# Shaping a minibinder against a Bacillales 8-oxo-dGTP diphosphatase

The starting design is a 90-residue minibinder that rests two helices against an 8-oxo-dGTP diphosphatase from Bacillales.

Target sequence: MFEQSKHLVAVSALVKNRDGHVLMVRTHLRSDTWELPGGFVDAGEPLDQAVCREFLEETGVVIRPLGISGVYYNERLHVLSVVFHAEYVSGEITVQPEEIVEAKFVDLVDSNLDEYIKRPHIQTRTLDAIRTERSVPYETWDL

Starting binder: HRSKSPASEAEDEALVREYQAQRQAIVDVFQPIDDAIDRVFDPLIAAAGSASSAASRELRQRRRAVKRVEHKPYRLMLKILVSVFEDLLQ

Computed backbone of the complex, before any changes:
Amino acid sequence: MFEQSKHLVAVSALVKNRDGHVLMVRTHLRSDTWELPGGFVDAGEPLDQAVCREFLEETGVVIRPLGISGVYYNERLHVLSVVFHAEYVSGEITVQPEEIVEAKFVDLVDSNLDEYIKRPHIQTRTLDAIRTERSVPYETWDL
Amino acid sequence: HRSKSPASEAEDEALVREYQAQRQAIVDVFQPIDDAIDRVFDPLIAAAGSASSAASRELRQRRRAVKRVEHKPYRLMLKILVSVFEDLLQ
Repeated sequence: MFEQSKHLVAVSALVKNRDGHVLMVRTHLRSDTWELPGGFVDAGEPLDQAVCREFLEETGVVIRPLGISGVYYNERLHVLSVVFHAEYVSGEITVQPEEIVEAKFVDLVDSNLDEYIKRPHIQTRTLDAIRTERSVPYETWDL
Repeated sequence: HRSKSPASEAEDEALVREYQAQRQAIVDVFQPIDDAIDRVFDPLIAAAGSASSAASRELRQRRRAVKRVEHKPYRLMLKILVSVFEDLLQ
């Protein structure tokens, strides 16, 4: 299906462990910065399922999405990014080595974001997720 | 962040055009595979009867599963493309 005007949809999530530390990854594509795990959504795939799939694939971690912390649109690339708040459920970090250089839980707070995140758009959406206490509802259904 | 100058804006416009061309090239690689999968499944689904039949639902589920095999490399190529151009356009 060719649609030059269609939007790509990407998902990611802020996930905290019991100590309140945030799961972050460094990818081979952008190894100079940390970011939230995530990736693109397939056609017909619910966004909450996509973000769970990406976390499992990239980090081995099982999560439960709670709601949306923010939505971001890249006008030039036609990419809609949706960030979830999610709970850590289970799993030890086991990275997918072809995509991920390193994954770890970071005590990530406002004052140290610049230390970890070297892209303004990633920093903005991550900070928004940290600062936002109540998620916006997300719903999907099958008719 | 970049200051807005005529040269910088022209460079960005060229990058956006290249992004769009490369995104289309990725679609052109995968669209025929999706179409071929549909050509196999469409007559089978039609022969299974109504859209609500168990046989029709099972065939549509199988088609989705087959397509998911190709969607992983498609998503990876998109991730590479978008990550590269996000950095170039910064």

Helix 1 lies along the target loop carrying R76 and L77. Helix 2 covers target F40, directing R75 and K79 toward acidic residues and E86 and D87 toward arginines. All structures and effects here are model predictions, untested by experiment.

Each variant is made from, and compared with, the template: the best design so far. Residues belong to the binder unless marked as the target's.

## Variant 1

A51->P with S83->Y brings a predicted gain in complex formation. S83 only grazes target L29 and R30, whereas the larger tyrosine packs against them and hydrogen-bonds to target E35, with a backbone hydrogen bond to target R30. Position 51 makes no steady contact either way, so tyrosine is the likelier contributor, though it is not isolated. This variant becomes the template.

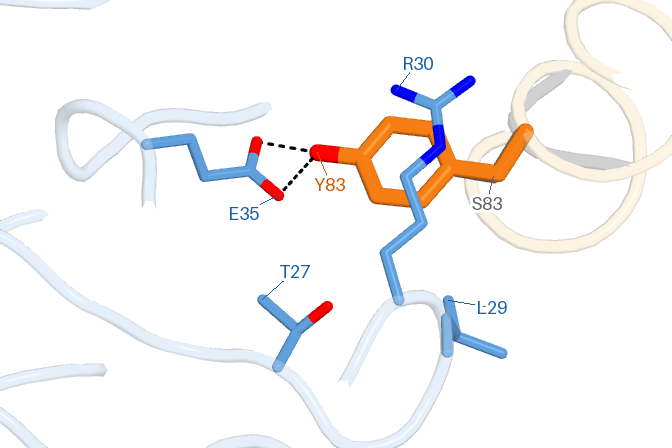
S83->Y beside target L29, R30 and E35, with the old side chain gray, the new one orange and target residues blue. Here and below, any dashes link polar atoms that lie close in one sampled model; the discussion ignores those that don't recur across predictions.

## Variant 2

With R23->K, V82->G and E86->Q, affinity is estimated to be far below the template's. K23 loses the hydrogen bond to the target L77 backbone, glycine gives up packing on target F40 and V79, and Q86 reduces a salt bridge with target R30 to a hydrogen bond. Each loss may contribute.

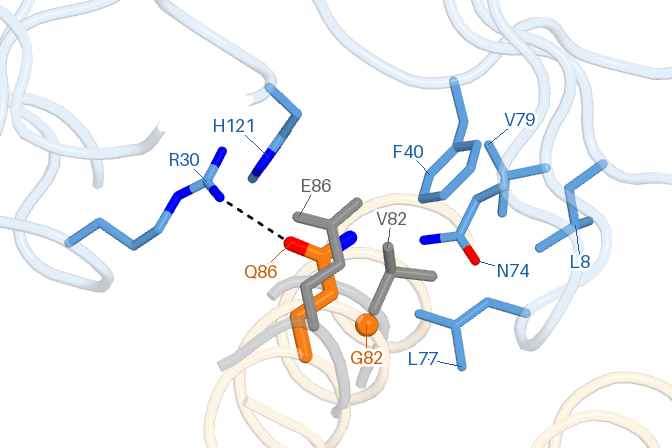
E86->Q and V82->G near target R30, F40, L77 and V79.

## Variant 3

The pair Q20->E and F85->Y is predicted to roughly match the template, which stays unchanged. Position 20 remains at the fringe of the interface, and either aromatic ring at 85 rests on target L77.

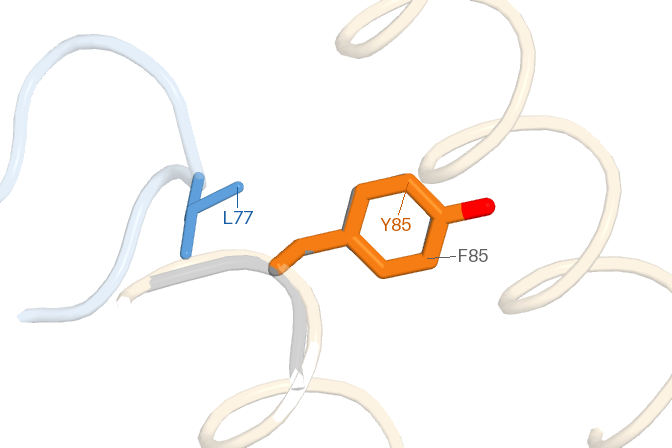
F85->Y beside target L77.

## Variant 4

For R23->N and D87->N, the predicted consequence is a loss in binding. The short N23 scarcely reaches target L8 and loses the bond to the target L77 backbone. Neutral N87 hydrogen-bonds to target R119, where aspartate forms salt bridges with target R30 and R119. Both reach and charge may matter.

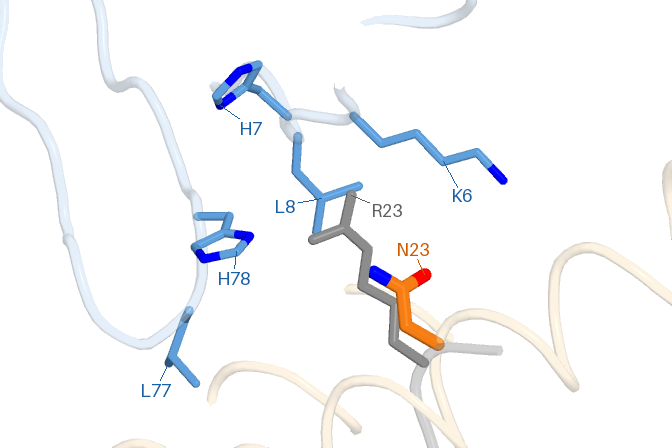
R23->N near target K6, L8 and L77.

## Variant 5

The R23->K, A46->E, Y83->W variant has a lower estimated affinity than the template. Tryptophan packs into tyrosine's site but lacks its hydrogen bonds, and K23 again misses the target L77 backbone. Position 46 makes no steady contact. Extra bulk apparently does not offset the combined losses.

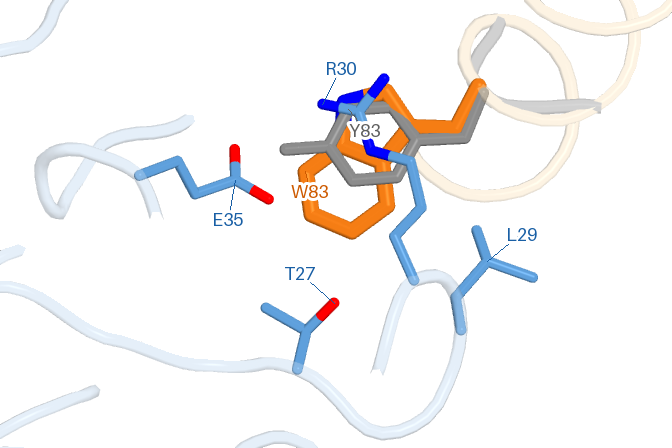
Y83->W among target T27, L29, R30 and E35.

## Variant 6

The set Y19->Q, L76->K and K79->V is predicted to underperform the template badly. Valine retains contact with target F40 but cannot reproduce lysine's salt bridge to target E58 or its hydrogen bond to the target G38 backbone. Q19 loses the bond to the target L77 backbone. New salt bridges from K76 to target E98 and E99 seem insufficient compensation.

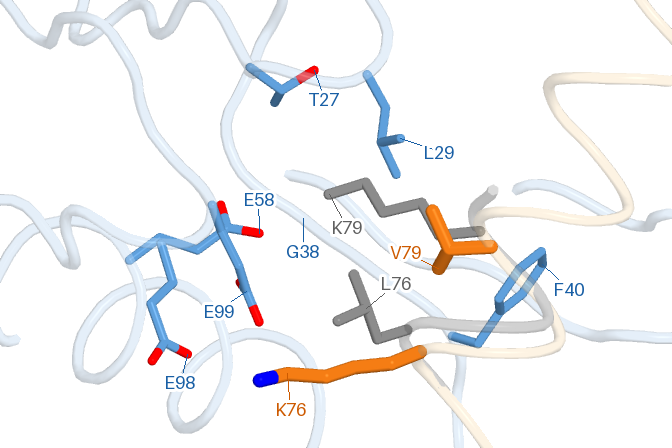
K79->V and L76->K near target G38, E58, E98 and E99.

## Variant 7

K79->Y, Y83->F and E86->S together give a computed loss in binding. Y79 trades the salt bridge to target E58 for packing, F83 has no hydroxyl to offer target E35, and S86 drops the salt bridge to target R30. Packing alone appears a poor match for these charged partners.

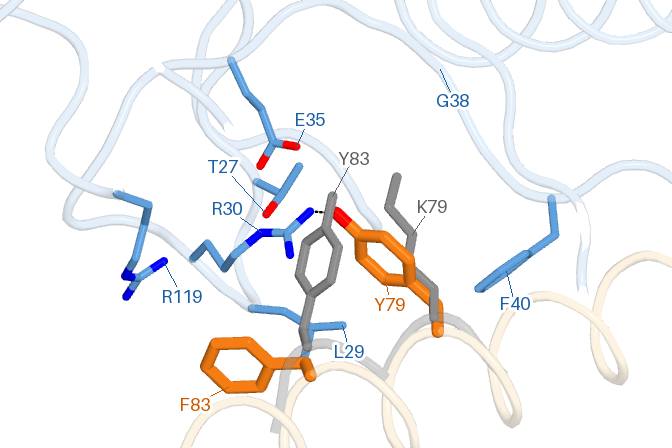
K79->Y and Y83->F near target L29, R30, E35 and F40.

## Variant 8

Estimated affinity with K4->E, L76->P and K79->Q is much lower than the template's. Q79 still packs, but loses the polar links to target G38 and E58. Proline gives up contact with target E99 and may distort helix 2. Removing K4's positive charge near target R76 does not rescue the combination.

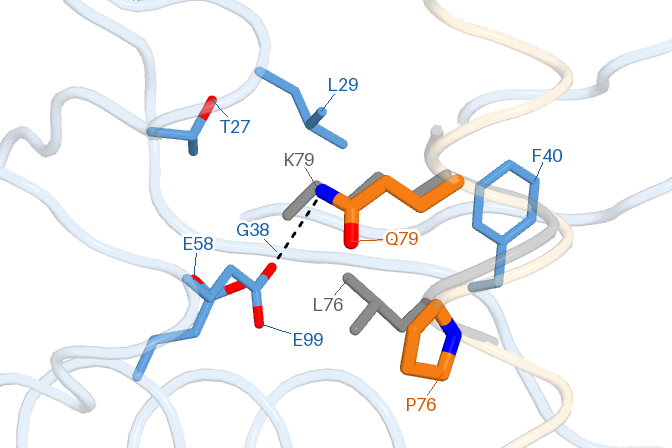
K79->Q and L76->P near target G38, F40, E58 and E99.

## Variant 9

R75->Q with D87->S is predicted to fall far behind the template. R75 forms salt bridges with target D42, E54 and E57; of these acids, glutamine hydrogen-bonds only to D42. S87 lets go of target R30 and R119. Losing complementary charge at both patches probably explains the drop.

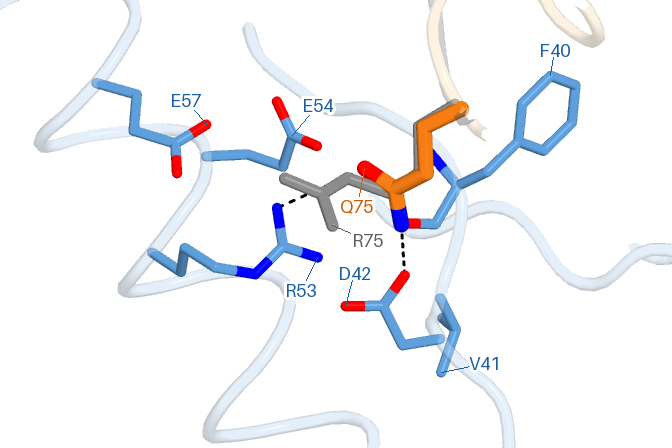
R75->Q near target F40, D42, E54 and E57.

## Variant 10

The modelled consequence of D12->P, L78->E and L89->M is a large loss in binding. E78 sits against target L8 and F40 as leucine does, but a charge on this nonpolar surface is probably costly. P12 loses the salt bridge to target R76 and may disturb helix 1. M89 keeps contact with target R76 and adds target L77.

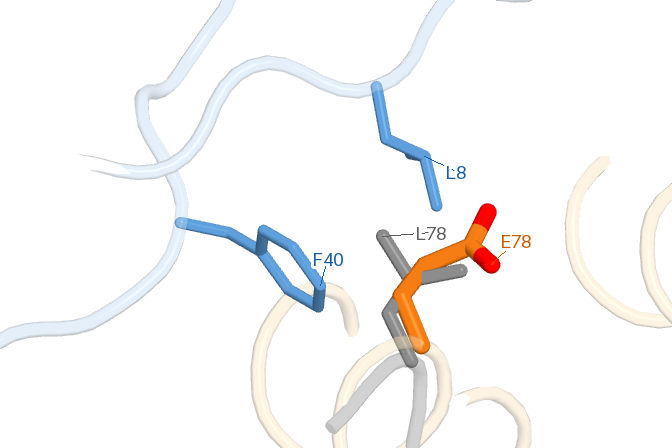
L78->E beside target L8 and F40.

## Variant 11

With E86->P and Q90->Y, affinity is estimated to drop far below the template's. Proline loses the salt bridge to target R30 and the hydrogen bond to target H121. It may also unsettle helix 2, since K79 and Y83 lose hydrogen bonds too. Q90 brushes target P120, while Y90 finds no steady partner.

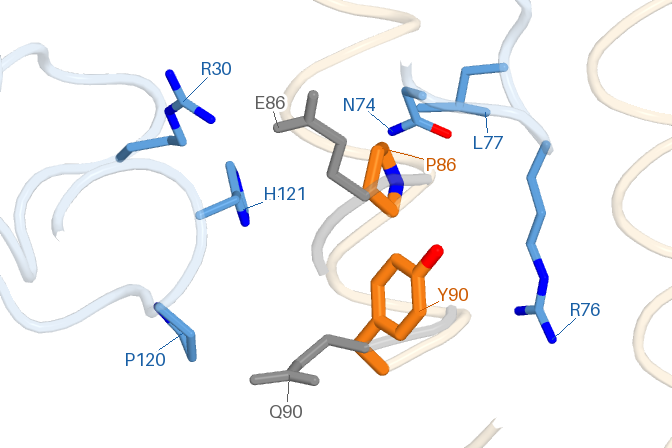
E86->P and Q90->Y near target R30, L77, P120 and H121.

## Variant 12

The set R64->M, R68->N and H71->F is predicted to outperform the template. Neither arginine engages the target steadily. In their place, M64 packs against target G44 and E45, and N68 hydrogen-bonds to target D42 and E45. F71 rests on target D42 as histidine does. The broader interface plausibly explains the gain, though no single mutation can take the credit. All three enter the template.

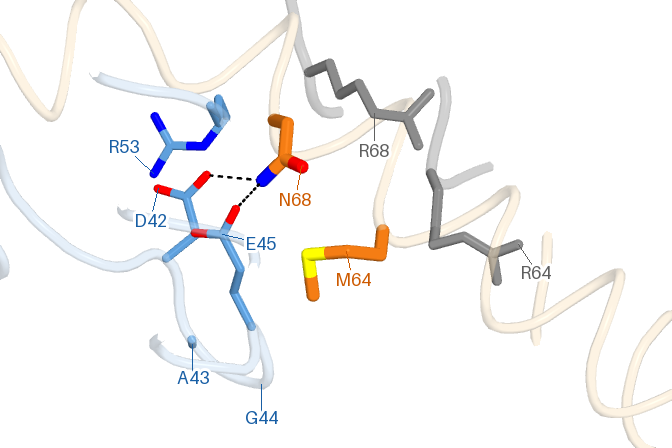
R68->N and R64->M near target D42, G44, E45 and R53.

## Variant 13

Y19->R and L89->Q produce a large predicted loss in complex formation. In the template, Y19 packs against target L77 and bonds to its backbone, while L89 leans on target R76. The variant cannot be placed reliably, so a weakened hold on this loop is only an inference.

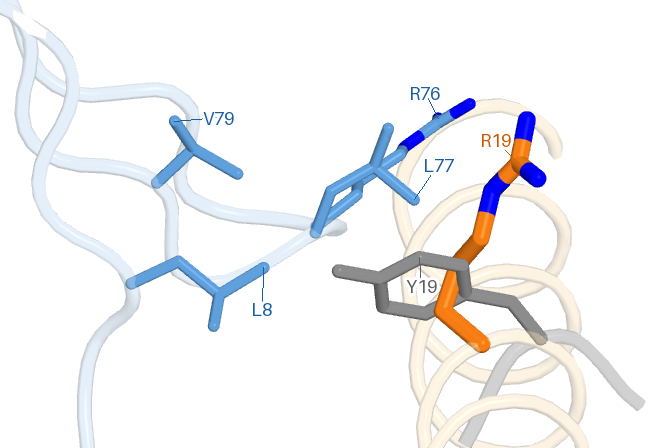
Y19->R, overlaid on the template's pose, near target L8, R76 and L77.

## Variant 14

The R75->G, V82->L, E86->F variant has a far lower estimated affinity than the template. Its binding mode is too uncertain to assign contacts. The mutations remove the charges paired with the target's acidic cluster and R30, and enlarge the side chain against target F40 and V79; any of these could hurt.

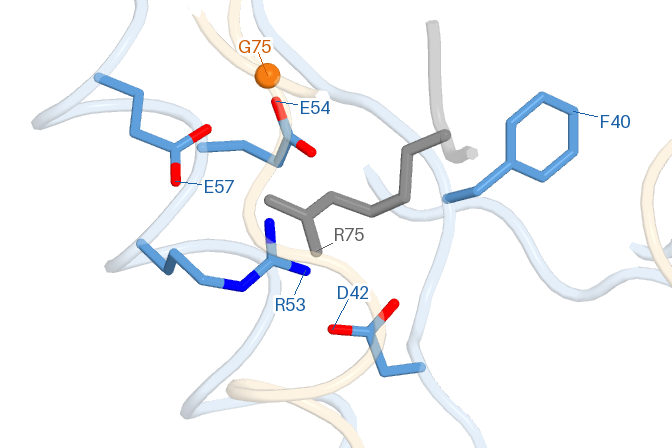
R75->G, overlaid on the template's pose, near target D42, E54 and E57.

## Variant 15

R39->A with S52->L is predicted to stand about level with the template, and is not carried forward. Position 39 has no steady contact, while L52 turns a glancing touch on target L143 into packing. The Y83 bond to target E35 and the D87 bridge to target R30 disappear, suggesting that neither is indispensable.

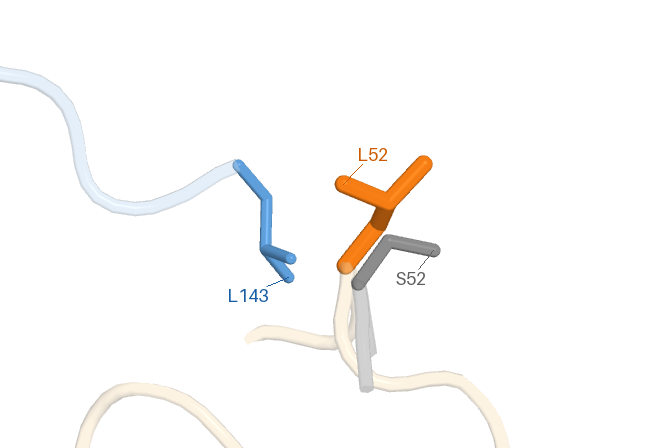
S52->L beside target L143.

## Variant 16

For K4->Y and N68->H, the computed result is a loss in binding. H68 keeps asparagine's hydrogen bonds to target D42 and E45 and adds packing, while Y4 merely grazes target R76. Y83 and D87 lose the same bonds as in variant 15, so the contacts do not clearly explain this decline.

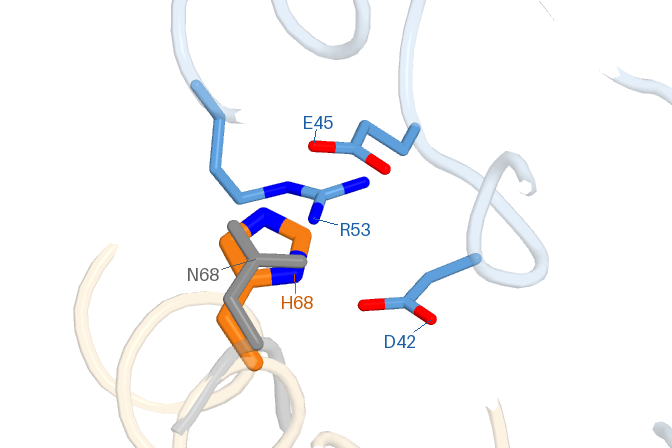
N68->H near target D42, E45 and R53.

## What the target wants

The best design is variant 12, which carries A51->P, R64->M, R68->N, H71->F and S83->Y. It is predicted to bind far better than the starting design, with a confidently modelled interface.

Final binder: HRSKSPASEAEDEALVREYQAQRQAIVDVFQPIDDAIDRVFDPLIAAAGSPSSAASRELRQRRMAVKNVEFKPYRLMLKILVYVFEDLLQ

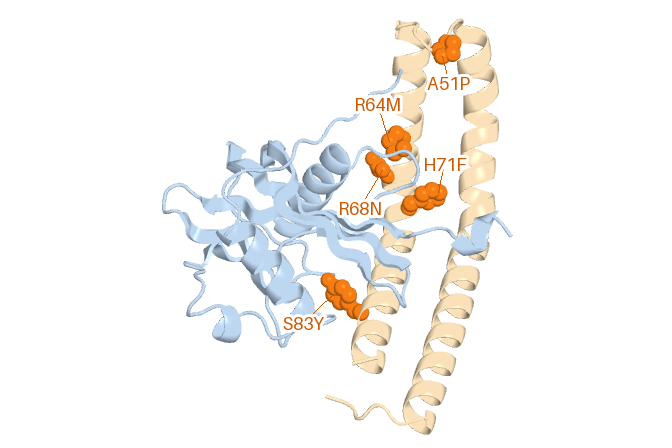
The final complex, with the target pale blue, the binder pale orange and side chains that differ from the start as orange spheres.

The predictions favor matched charges along helix 2: R75 for target D42, E54 and E57, K79 for target E58, and acids at 86 and 87 for the patch at target R30 and R119. Between them, nonpolar L78 and V82 cover target F40, and Y83 offers both a ring and a hydroxyl near target L29 and E35. M64 and the small, polar N68, accompanied by F71, extend the interface over the target loop from D42 to E45. On helix 1, D12, Y19 and the long R23 hold target R76 and L77.

Because the mutations come in groups, these individual preferences are inferred. The predictions disfavor combinations that neutralize the paired charges, put a charge at 78, strip the side chain from 82 or introduce proline into the contacting helices.